Engineer: The target is an archaeal ArnR1-like winged helix-turn-helix domain-containing protein: MNNPGLKTLLSILQQIKQKEPITFYQLSLMRSRAYGLVSRYLKFCLKNQLIEIHSQHKGRGPYPSKKYQLSPKGHQLINIFEEEKQ

The starting binder is a nanobody, numbered sequentially along its chain: EVQLVESGGGVVQPGGSLRLSCAASGFTFTVRFMYWYRQAAGIERELIATILDDGSALYVDSVKGRFTISRDNSENTMYLQMNSLRAEDTGLYYCARVTSGPTRRVYWGQGTLVTVSS

The predicted pose of the binder on its target:
Amino acid sequence: MNNPGLKTLLSILQQIKQKEPITFYQLSLMRSRAYGLVSRYLKFCLKNQLIEIHSQHKGRGPYPSKKYQLSPKGHQLINIFEEEKQ
Amino acid sequence: EVQLVESGGGVVQPGGSLRLSCAASGFTFTVRFMYWYRQAAGIERELIATILDDGSALYVDSVKGRFTISRDNSENTMYLQMNSLRAEDTGLYYCARVTSGPTRRVYWGQGTLVTVSS
């Protein structure tokens, strides 16, 4: 299994930061409906605790029930962008 | 106080290999996110690789498959194994660490020069 590309990972994390809390479907729409890519990257981010579940609601038919946000670890990974302005 | 010291740079022919080291020292060393950057003449530093606290490595596409980042926690040292080097890999290579918490700081090493030329 290949690890995700660093540029794409950072791009996804920034999009989550801008729109959190965000669903899988909403994030996929922002990425031109790249459902497979978004699914793989979200799975990686969850496994590595870069994102966390903000809220979820079970029992809603086809609508997404989970919303995601950056974890403190996820914020730390992208913090370097904020320091590059110095 | 944290110090980062890079080493292992040098002159190598295209297709060659180098192994860079980033030795970390300090009273309160914590192994969190550590990064490799490089800077070619006349352009901004670019992030090329990072290693997560569980050892998972992430790379930009231009180095993926050629470079390998690793960490030896017993030696407080991060490594960058660089294989199949190309002229465009020439530059100053830095390691970096970001502290967490309300007083966020970025620590840089002084850099180690890699020159890939015939």
């Amino acid at each position: 299994m290949n690890n995700p590309g660093l540029k794409t990972l950072l791009s996804i994390l920034q999009q989550i930061k801008q729109k959190e809390p965000i669903t899988f479907y909403q994030l996929s729409l922002m990425r031109s409906r790249a459902y497979g890519l978004v699914s793989r990257y979200l799975k990686f981010c969850l496994k590595n605790q870069l994102i966390e579940i903000h809220s979820q609601h079970k029992g809603r038919g086809p609508y997404p029930s989970k919303k995601y946000q950056l974890s403190p670890k996820g914020h730390q990974l992208i913090n370097i962008f904020e320091e590059e302005k110095q | 106080e944290v110090q980062l010291v890079e080493s292992g740079g040098g002159v190598v022919q295209p297709g060659g290999s180098l192994r860079l080291s980033c030795a970390a020292s300090g009273f309160t060393f914590t192994v969190r996110f550590m990064y490799w950057y490089r800077q070619a003449a006349g352009i901004e530093r670019e992030l090329i690789a990072t290693i997560l606290d569980d050892g998972s490595a992430l790379y930009v596409d231009s180095v993926k498959g050629r470079f390998t980042i690793s960490r030896d926690n017993s030696e407080n040292t991060m490594y960058l194994q660089m294989n199949s080097l190309r002229a465009e890999d020439t530059g100053l290579y830095y390691c970096a660490r970001v502290t967490s918490g309300p007083t966020r700081r970025v620590y840089w090493g002084q850099g180690t020069l890699v020159t890939v030329s015939s």

All structures and binding changes here are computed predictions, not laboratory measurements.

Evaluate the effect of L58W, in the binder's CDR2, on affinity for the target.

Analyst: The starting design has no reliable placement on the target, so its residues, L58 included, have no assignable contacts. Predicted affinity decreases, and the starting design remains the current lead. The tryptophan variant cannot be placed reliably either, which leaves the cause open.

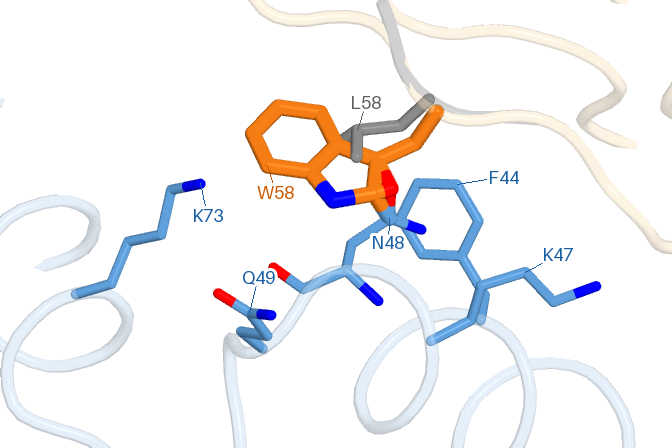
L58W near target F44, K47, N48, Q49 and K73, with the old binder overlaid on the new pose, the old side chain gray, the new one orange and target residues blue. Here and below, any dashes link polar atoms that lie close in one sampled model; a bond that most other predictions lack is treated as absent in the text.

Engineer: Would L58I, at the same position, likely compromise the binder's hold?

Analyst: Yes, it likely would. Isoleucine keeps leucine's size and hydrophobicity but branches closer to the backbone. Shape may therefore matter here, though the pose is too uncertain to show how.

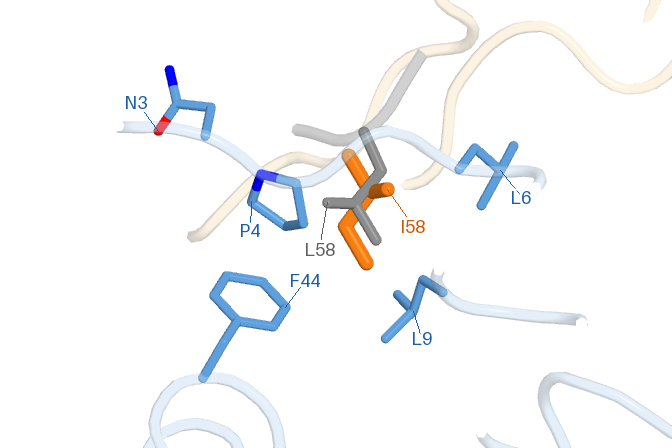
L58I beside target N3, P4, L6, L9 and F44.

Engineer: Predict the direction in which D53E, also in CDR2, shifts affinity.

Analyst: Downward; affinity likely drops. Glutamate carries the same negative charge one carbon farther out, but there are no dependable contacts to explain the loss.

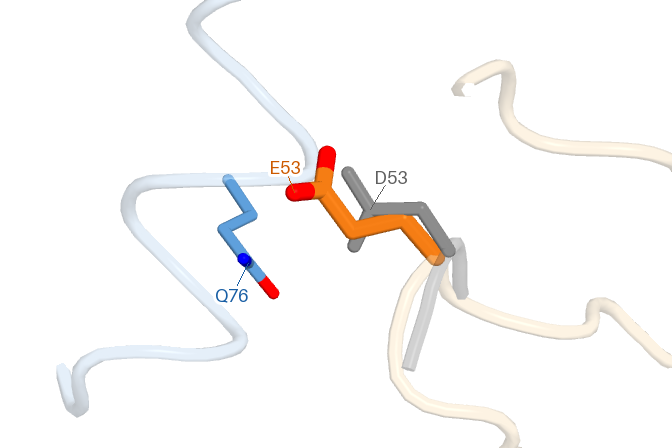
D53E near target Q76, with the old binder overlaid on the new pose.

Engineer: Would you expect V106S, in CDR3, to loosen the binder's hold?

Analyst: Yes, it is predicted to loosen. Serine replaces a branched hydrophobic group with a small polar one. Losing nonpolar surface could be the cost, but the binding geometry remains unresolved.

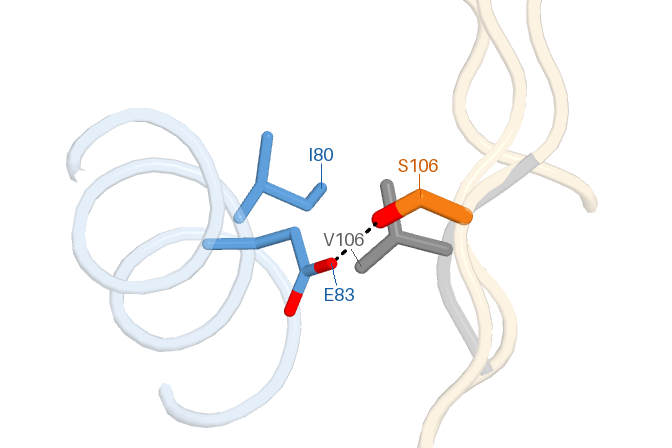
V106S beside target I80 and E83.

Engineer: Evaluate the effect of F33L in CDR1 together with R104L in CDR3.

Analyst: There is no discernible effect on predicted affinity, so neither is kept. The binder gives up an aromatic ring and a positive charge without settling into a pose. The individual effects cannot be separated.

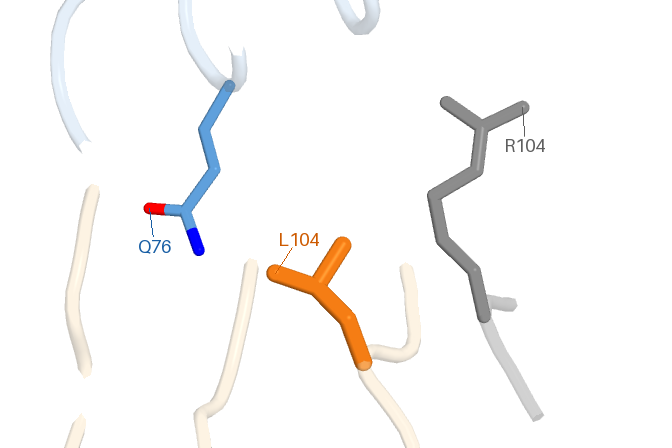
R104L near target Q76, with the old binder overlaid on the new pose.

Engineer: Would A57E, in CDR2, likely compromise the hold?

Analyst: Yes, the hold probably weakens. A methyl group becomes a longer, charged side chain, but with no trustworthy pose it is unclear whether size or charge is responsible.

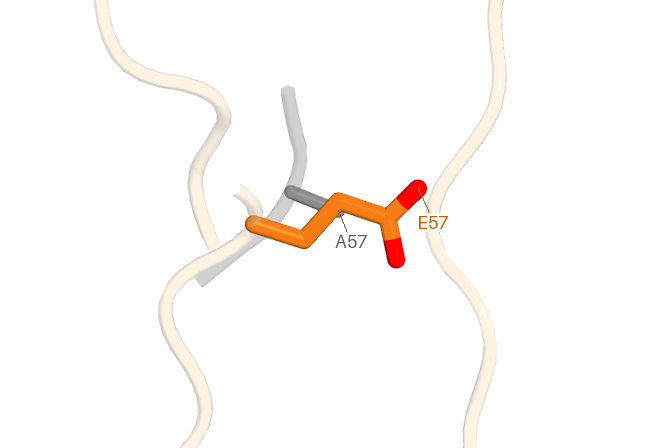
A57E, with the old binder overlaid on the new pose and no target residue close enough to draw.

Engineer: Which way does L58F, in CDR2, shift affinity?

Analyst: Downward; affinity likely drops, and the placement stays uncertain. Phenylalanine, tryptophan and isoleucine all fall short of leucine, which suggests that hydrophobicity alone does not satisfy this position.

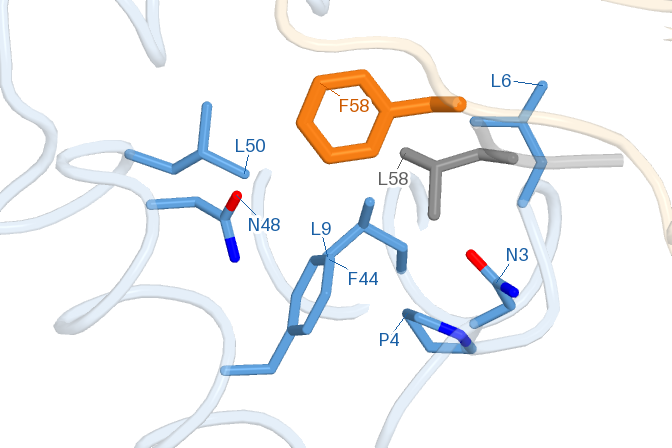
L58F among target N3, P4, L6, L9, F44, N48 and L50.

Engineer: Would you expect Y35F, in CDR1, to loosen the hold?

Analyst: No, the predicted hold is about the same, and the current lead keeps its tyrosine. This variant does have interpretable contacts: F35 rests against target L77 and I80. Those hydrophobic side chains plausibly suit an aromatic ring, but removing the hydroxyl brings no clear benefit.

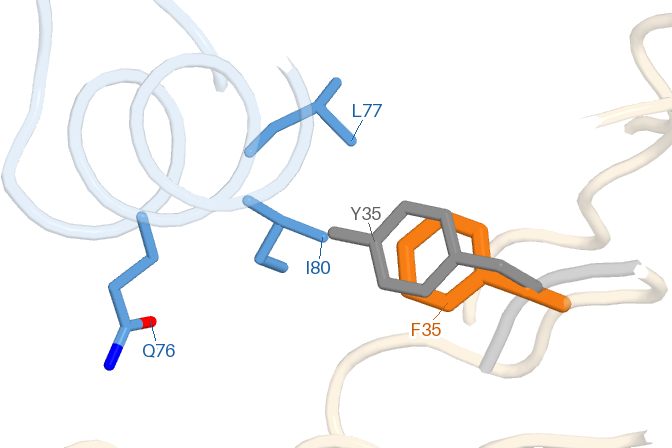
Y35F beside target Q76, L77 and I80.

Engineer: Evaluate the effect of D53S with Y59W, both in CDR2.

Analyst: Predicted affinity decreases. One mutation removes a negative charge and the other enlarges an aromatic side chain. The complex is poorly defined, and either or both could be responsible.

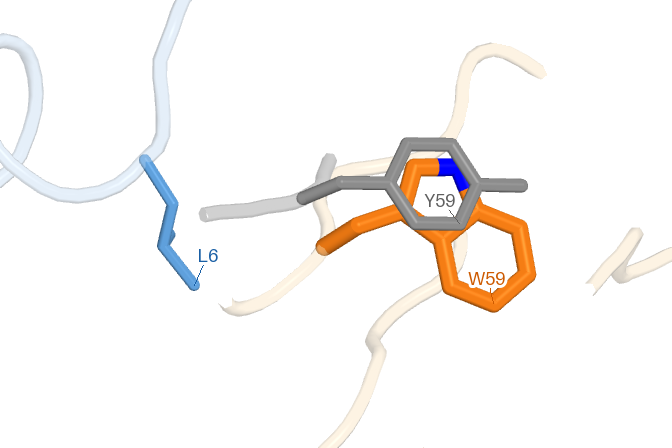
Y59W beside target L6.

Engineer: Would R32E, which reverses a charge in CDR1, likely compromise the hold?

Analyst: Unlikely; the hold probably stays about the same, and the mutation is not adopted. No firm pose emerges, but the result suggests that the starting design does not depend on a positive charge here.

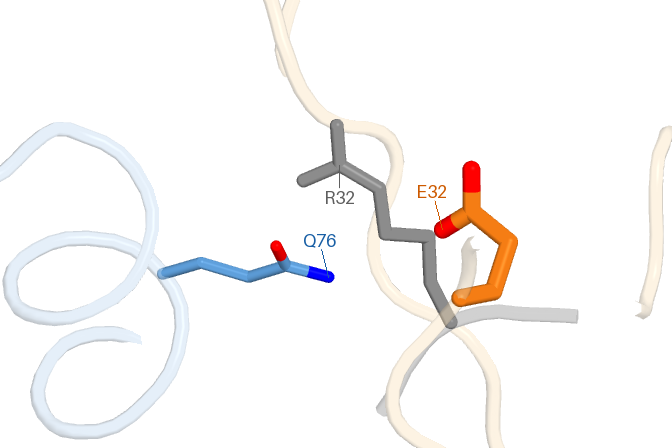
R32E beside target Q76.

Engineer: Predict the direction of the shift with R32V at that position.

Analyst: Neither direction; affinity is likely unchanged, so arginine stays. A short hydrophobic side chain appears as tolerable as an acidic one, again without a well-defined interface.

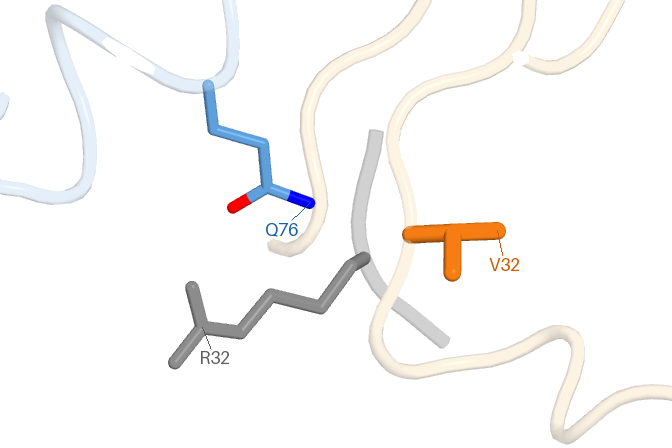
R32V beside target Q76.

Engineer: Would you expect R32K to loosen the binder's hold?

Analyst: Yes, the modelled hold loosens. Lysine preserves the positive charge yet fares worse, while glutamate and valine make little difference. Charge alone cannot account for that pattern, and no reliable contacts explain it.

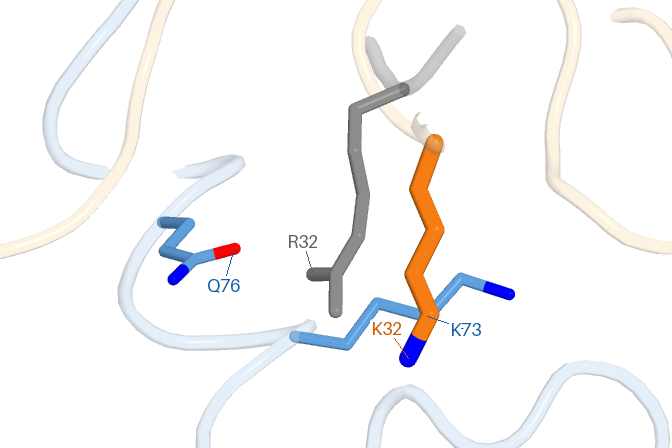
R32K beside target K73 and Q76.

Engineer: Evaluate the effect of V98N, in CDR3, on affinity.

Analyst: V98 has no assignable partners, since the current lead is still the starting design. Predicted affinity increases greatly, and this variant becomes the current lead. N98 lies against target Q76 and I80. It hydrogen-bonds to both the side chain and backbone of Q76, and its own backbone also bonds to that residue. Unlike valine's side chain, an amide can donate and accept hydrogen bonds, which probably helps fix CDR3 against this target helix.

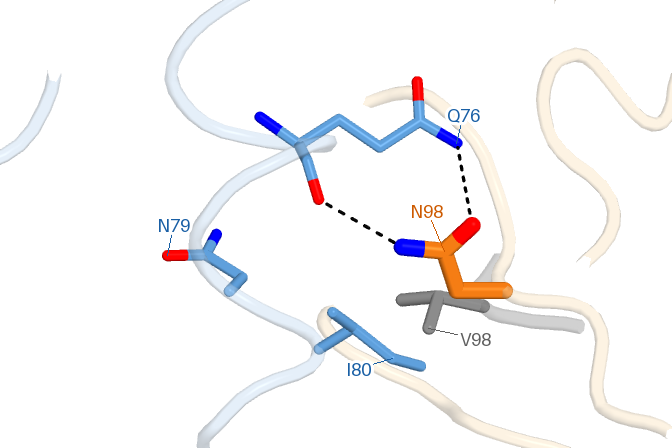
V98N beside target Q76, N79 and I80.

Engineer: Would S56V, in CDR2, likely compromise the hold?

Analyst: In the current lead, S56 only grazes target N3, F44 and N48. The hold would probably tighten, so S56V is carried forward alongside V98N. V56 sits against target F44. Its methyl groups likely give that aromatic ring a better nonpolar partner than serine's hydroxyl does.

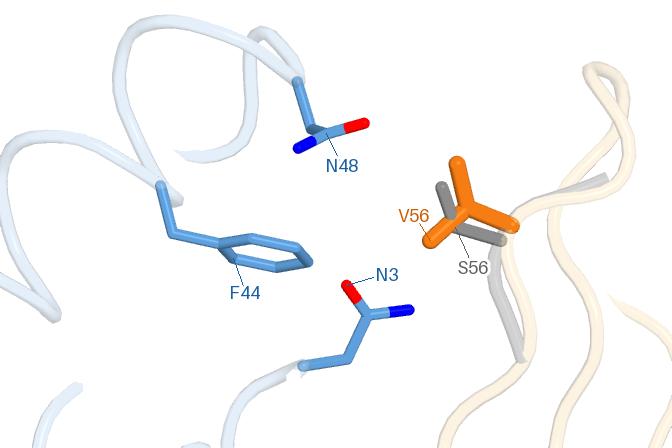
S56V beside target N3, F44 and N48.

Engineer: Predict the direction in which Y35L in CDR1 and R104E in CDR3 together shift affinity.

Analyst: Binder Y35 contacts target L77 and I80, while R104 leans on target N79. The shift is likely downward, and neither mutation is kept. L35 retains only I80, and E104 instead touches and hydrogen-bonds to target Q76. Elsewhere, binder F33 loses target L50, and N98 loses its backbone-involving hydrogen bonds with Q76. Leucine may cover the hydrophobic patch less fully, or glutamate may disturb the bonding around Q76. A new hydrogen bond need not compensate for such losses.

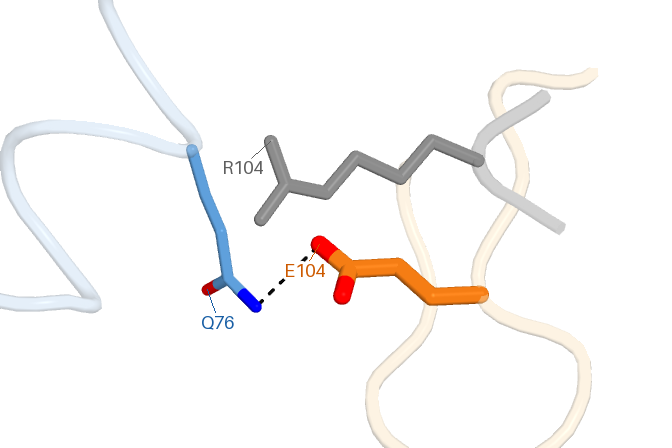
R104E near target Q76, with the old binder overlaid on the new pose.

Engineer: Would you expect L52F in CDR2 with G101H in CDR3 to loosen the hold?

Analyst: Binder L52 touches target N48, and G101 has no consistent partner. No, the predicted hold tightens, and both mutations join the current lead. F52 keeps N48 and also reaches target L50 and L77, whereas H101 makes no lasting contact. Binder Y35 gains a hydrogen bond to the backbone of L77. In exchange, binder F33 loses target L50, D53 loses a salt bridge to target K73, and the backbone of N98 loses its bond to target Q76. The ring's wider hydrophobic reach is a plausible explanation, but histidine could influence the loop, and neither mutation is tested alone.

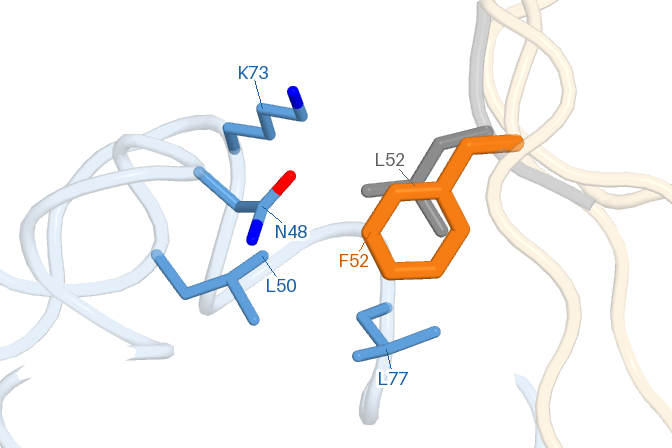
L52F beside target N48, L50, K73 and L77.

Engineer: Evaluate the effect of F52D, replacing the binder ring that contacts target N48, L50 and L77.

Analyst: Predicted affinity decreases sharply, so phenylalanine stays. D52 forms a salt bridge with target K73 but gives up the ring's packing. Binder R32 also loses its hydrogen bond to target Q76, and L58 trades contact with target N3 for L9. The charge pair probably cannot repay the lost hydrophobic contact and the cost of bringing a carboxylate near two leucines.

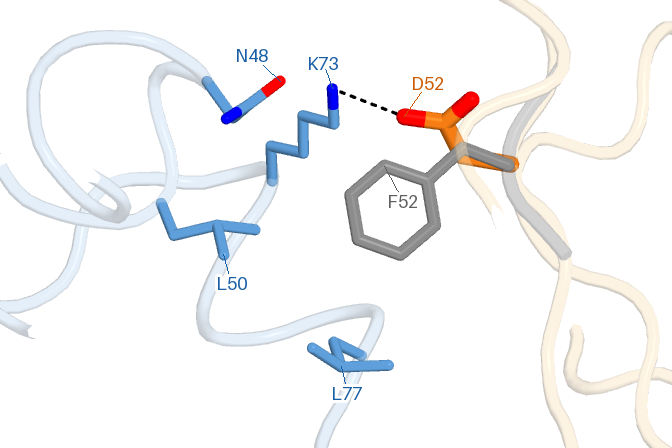
F52D beside target N48, L50, K73 and L77.

Engineer: Would L58Y, in CDR2, likely compromise the hold?

Analyst: In the current lead, L58 nestles among target N3, P4, L6 and F44. Yes, the hold is predicted to weaken severely, and leucine is retained. With tyrosine, the binder can no longer be placed with confidence. Together with the tryptophan, phenylalanine and isoleucine results on the starting design, this suggests a site that fits leucine's particular shape and tolerates neither rings nor different branching.

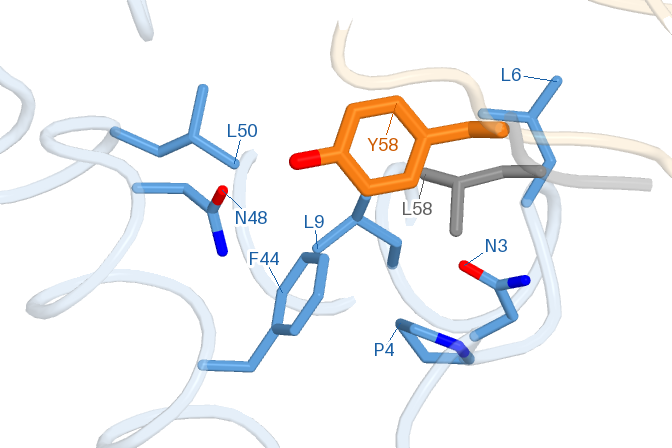
L58Y among target N3, P4, L6, L9, F44, N48 and L50.

Engineer: Predict the direction in which F33L in CDR1 with N98A in CDR3 shifts affinity.

Analyst: Binder F33 lies against target K73, Q76 and L77, and N98 hydrogen-bonds to the backbone of Q76. Affinity likely drops steeply, and the current lead stands. L33 keeps Q76 and L77 but loses K73, while A98 merely brushes Q76. Binder F52 also leaves target L77 for F44 and K73. Losing the amide is a plausible cause, given the gain from V98N and the neutral result for F33L with R104L. That earlier pair has no settled pose, however, so F33L may contribute here too.

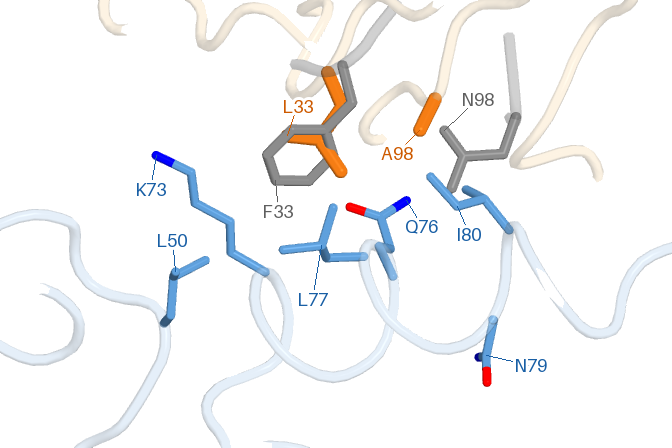
F33L and N98A among target L50, K73, Q76, L77, N79 and I80.

Engineer: Which design comes out best overall?

Analyst: The one carrying V98N, S56V, L52F and G101H. Its predicted binding is far better than the starting design's, and its interface is modelled with confidence.

Its sequence is: EVQLVESGGGVVQPGGSLRLSCAASGFTFTVRFMYWYRQAAGIERELIATIFDDGVALYVDSVKGRFTISRDNSENTMYLQMNSLRAEDTGLYYCARNTSHPTRRVYWGQGTLVTVSS

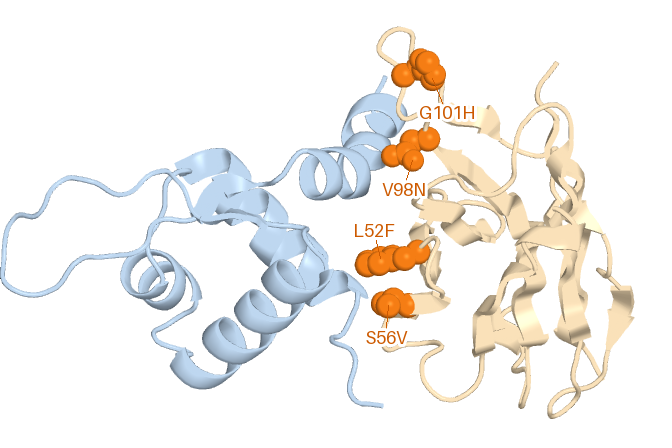
The whole final complex, with the target pale blue, the binder pale orange and the side chains that differ from the start shown as orange spheres.

Engineer: What does this target want from a binder?

Analyst: The predictions favor well-fitted hydrophobic contacts, supported by hydrogen bonds to the target's backbone. Along the target helix bearing K73, Q76, L77 and I80, they favor asparagine at binder position 98, bonding to the backbone of Q76. That is the clearest gain from a single mutation. Nearby, the best design uses aromatic rings: binder F33 against K73, Q76 and L77, Y35 against L77 and I80, and F52 spanning target N48, L50 and L77.

Around target L6 and F44, the predictions favor aliphatic side chains, with valine at binder position 56 and specifically leucine at 58. The backbones of binder A57 and Y59 add hydrogen bonds to target N3 and L6, respectively. Binder V106 meets target I80 and E83, and R32 bonds to target Q76, though the case for needing arginine is weak. The framework also takes part, with Y37 on target I80, L47 and V60 on target L6, and K64 bonding to the backbone of target N3, but no variant tests those positions.

The predictions argue against aromatics or isoleucine at binder position 58, aspartate at 52, and the pairs Y35L with R104E and F33L with N98A. With less structural support, they also disfavor R32K, D53E, A57E, V106S and D53S with Y59W. On this surface, a new salt bridge or hydrogen bond is not expected to help when it comes at the expense of existing packing and backbone bonds.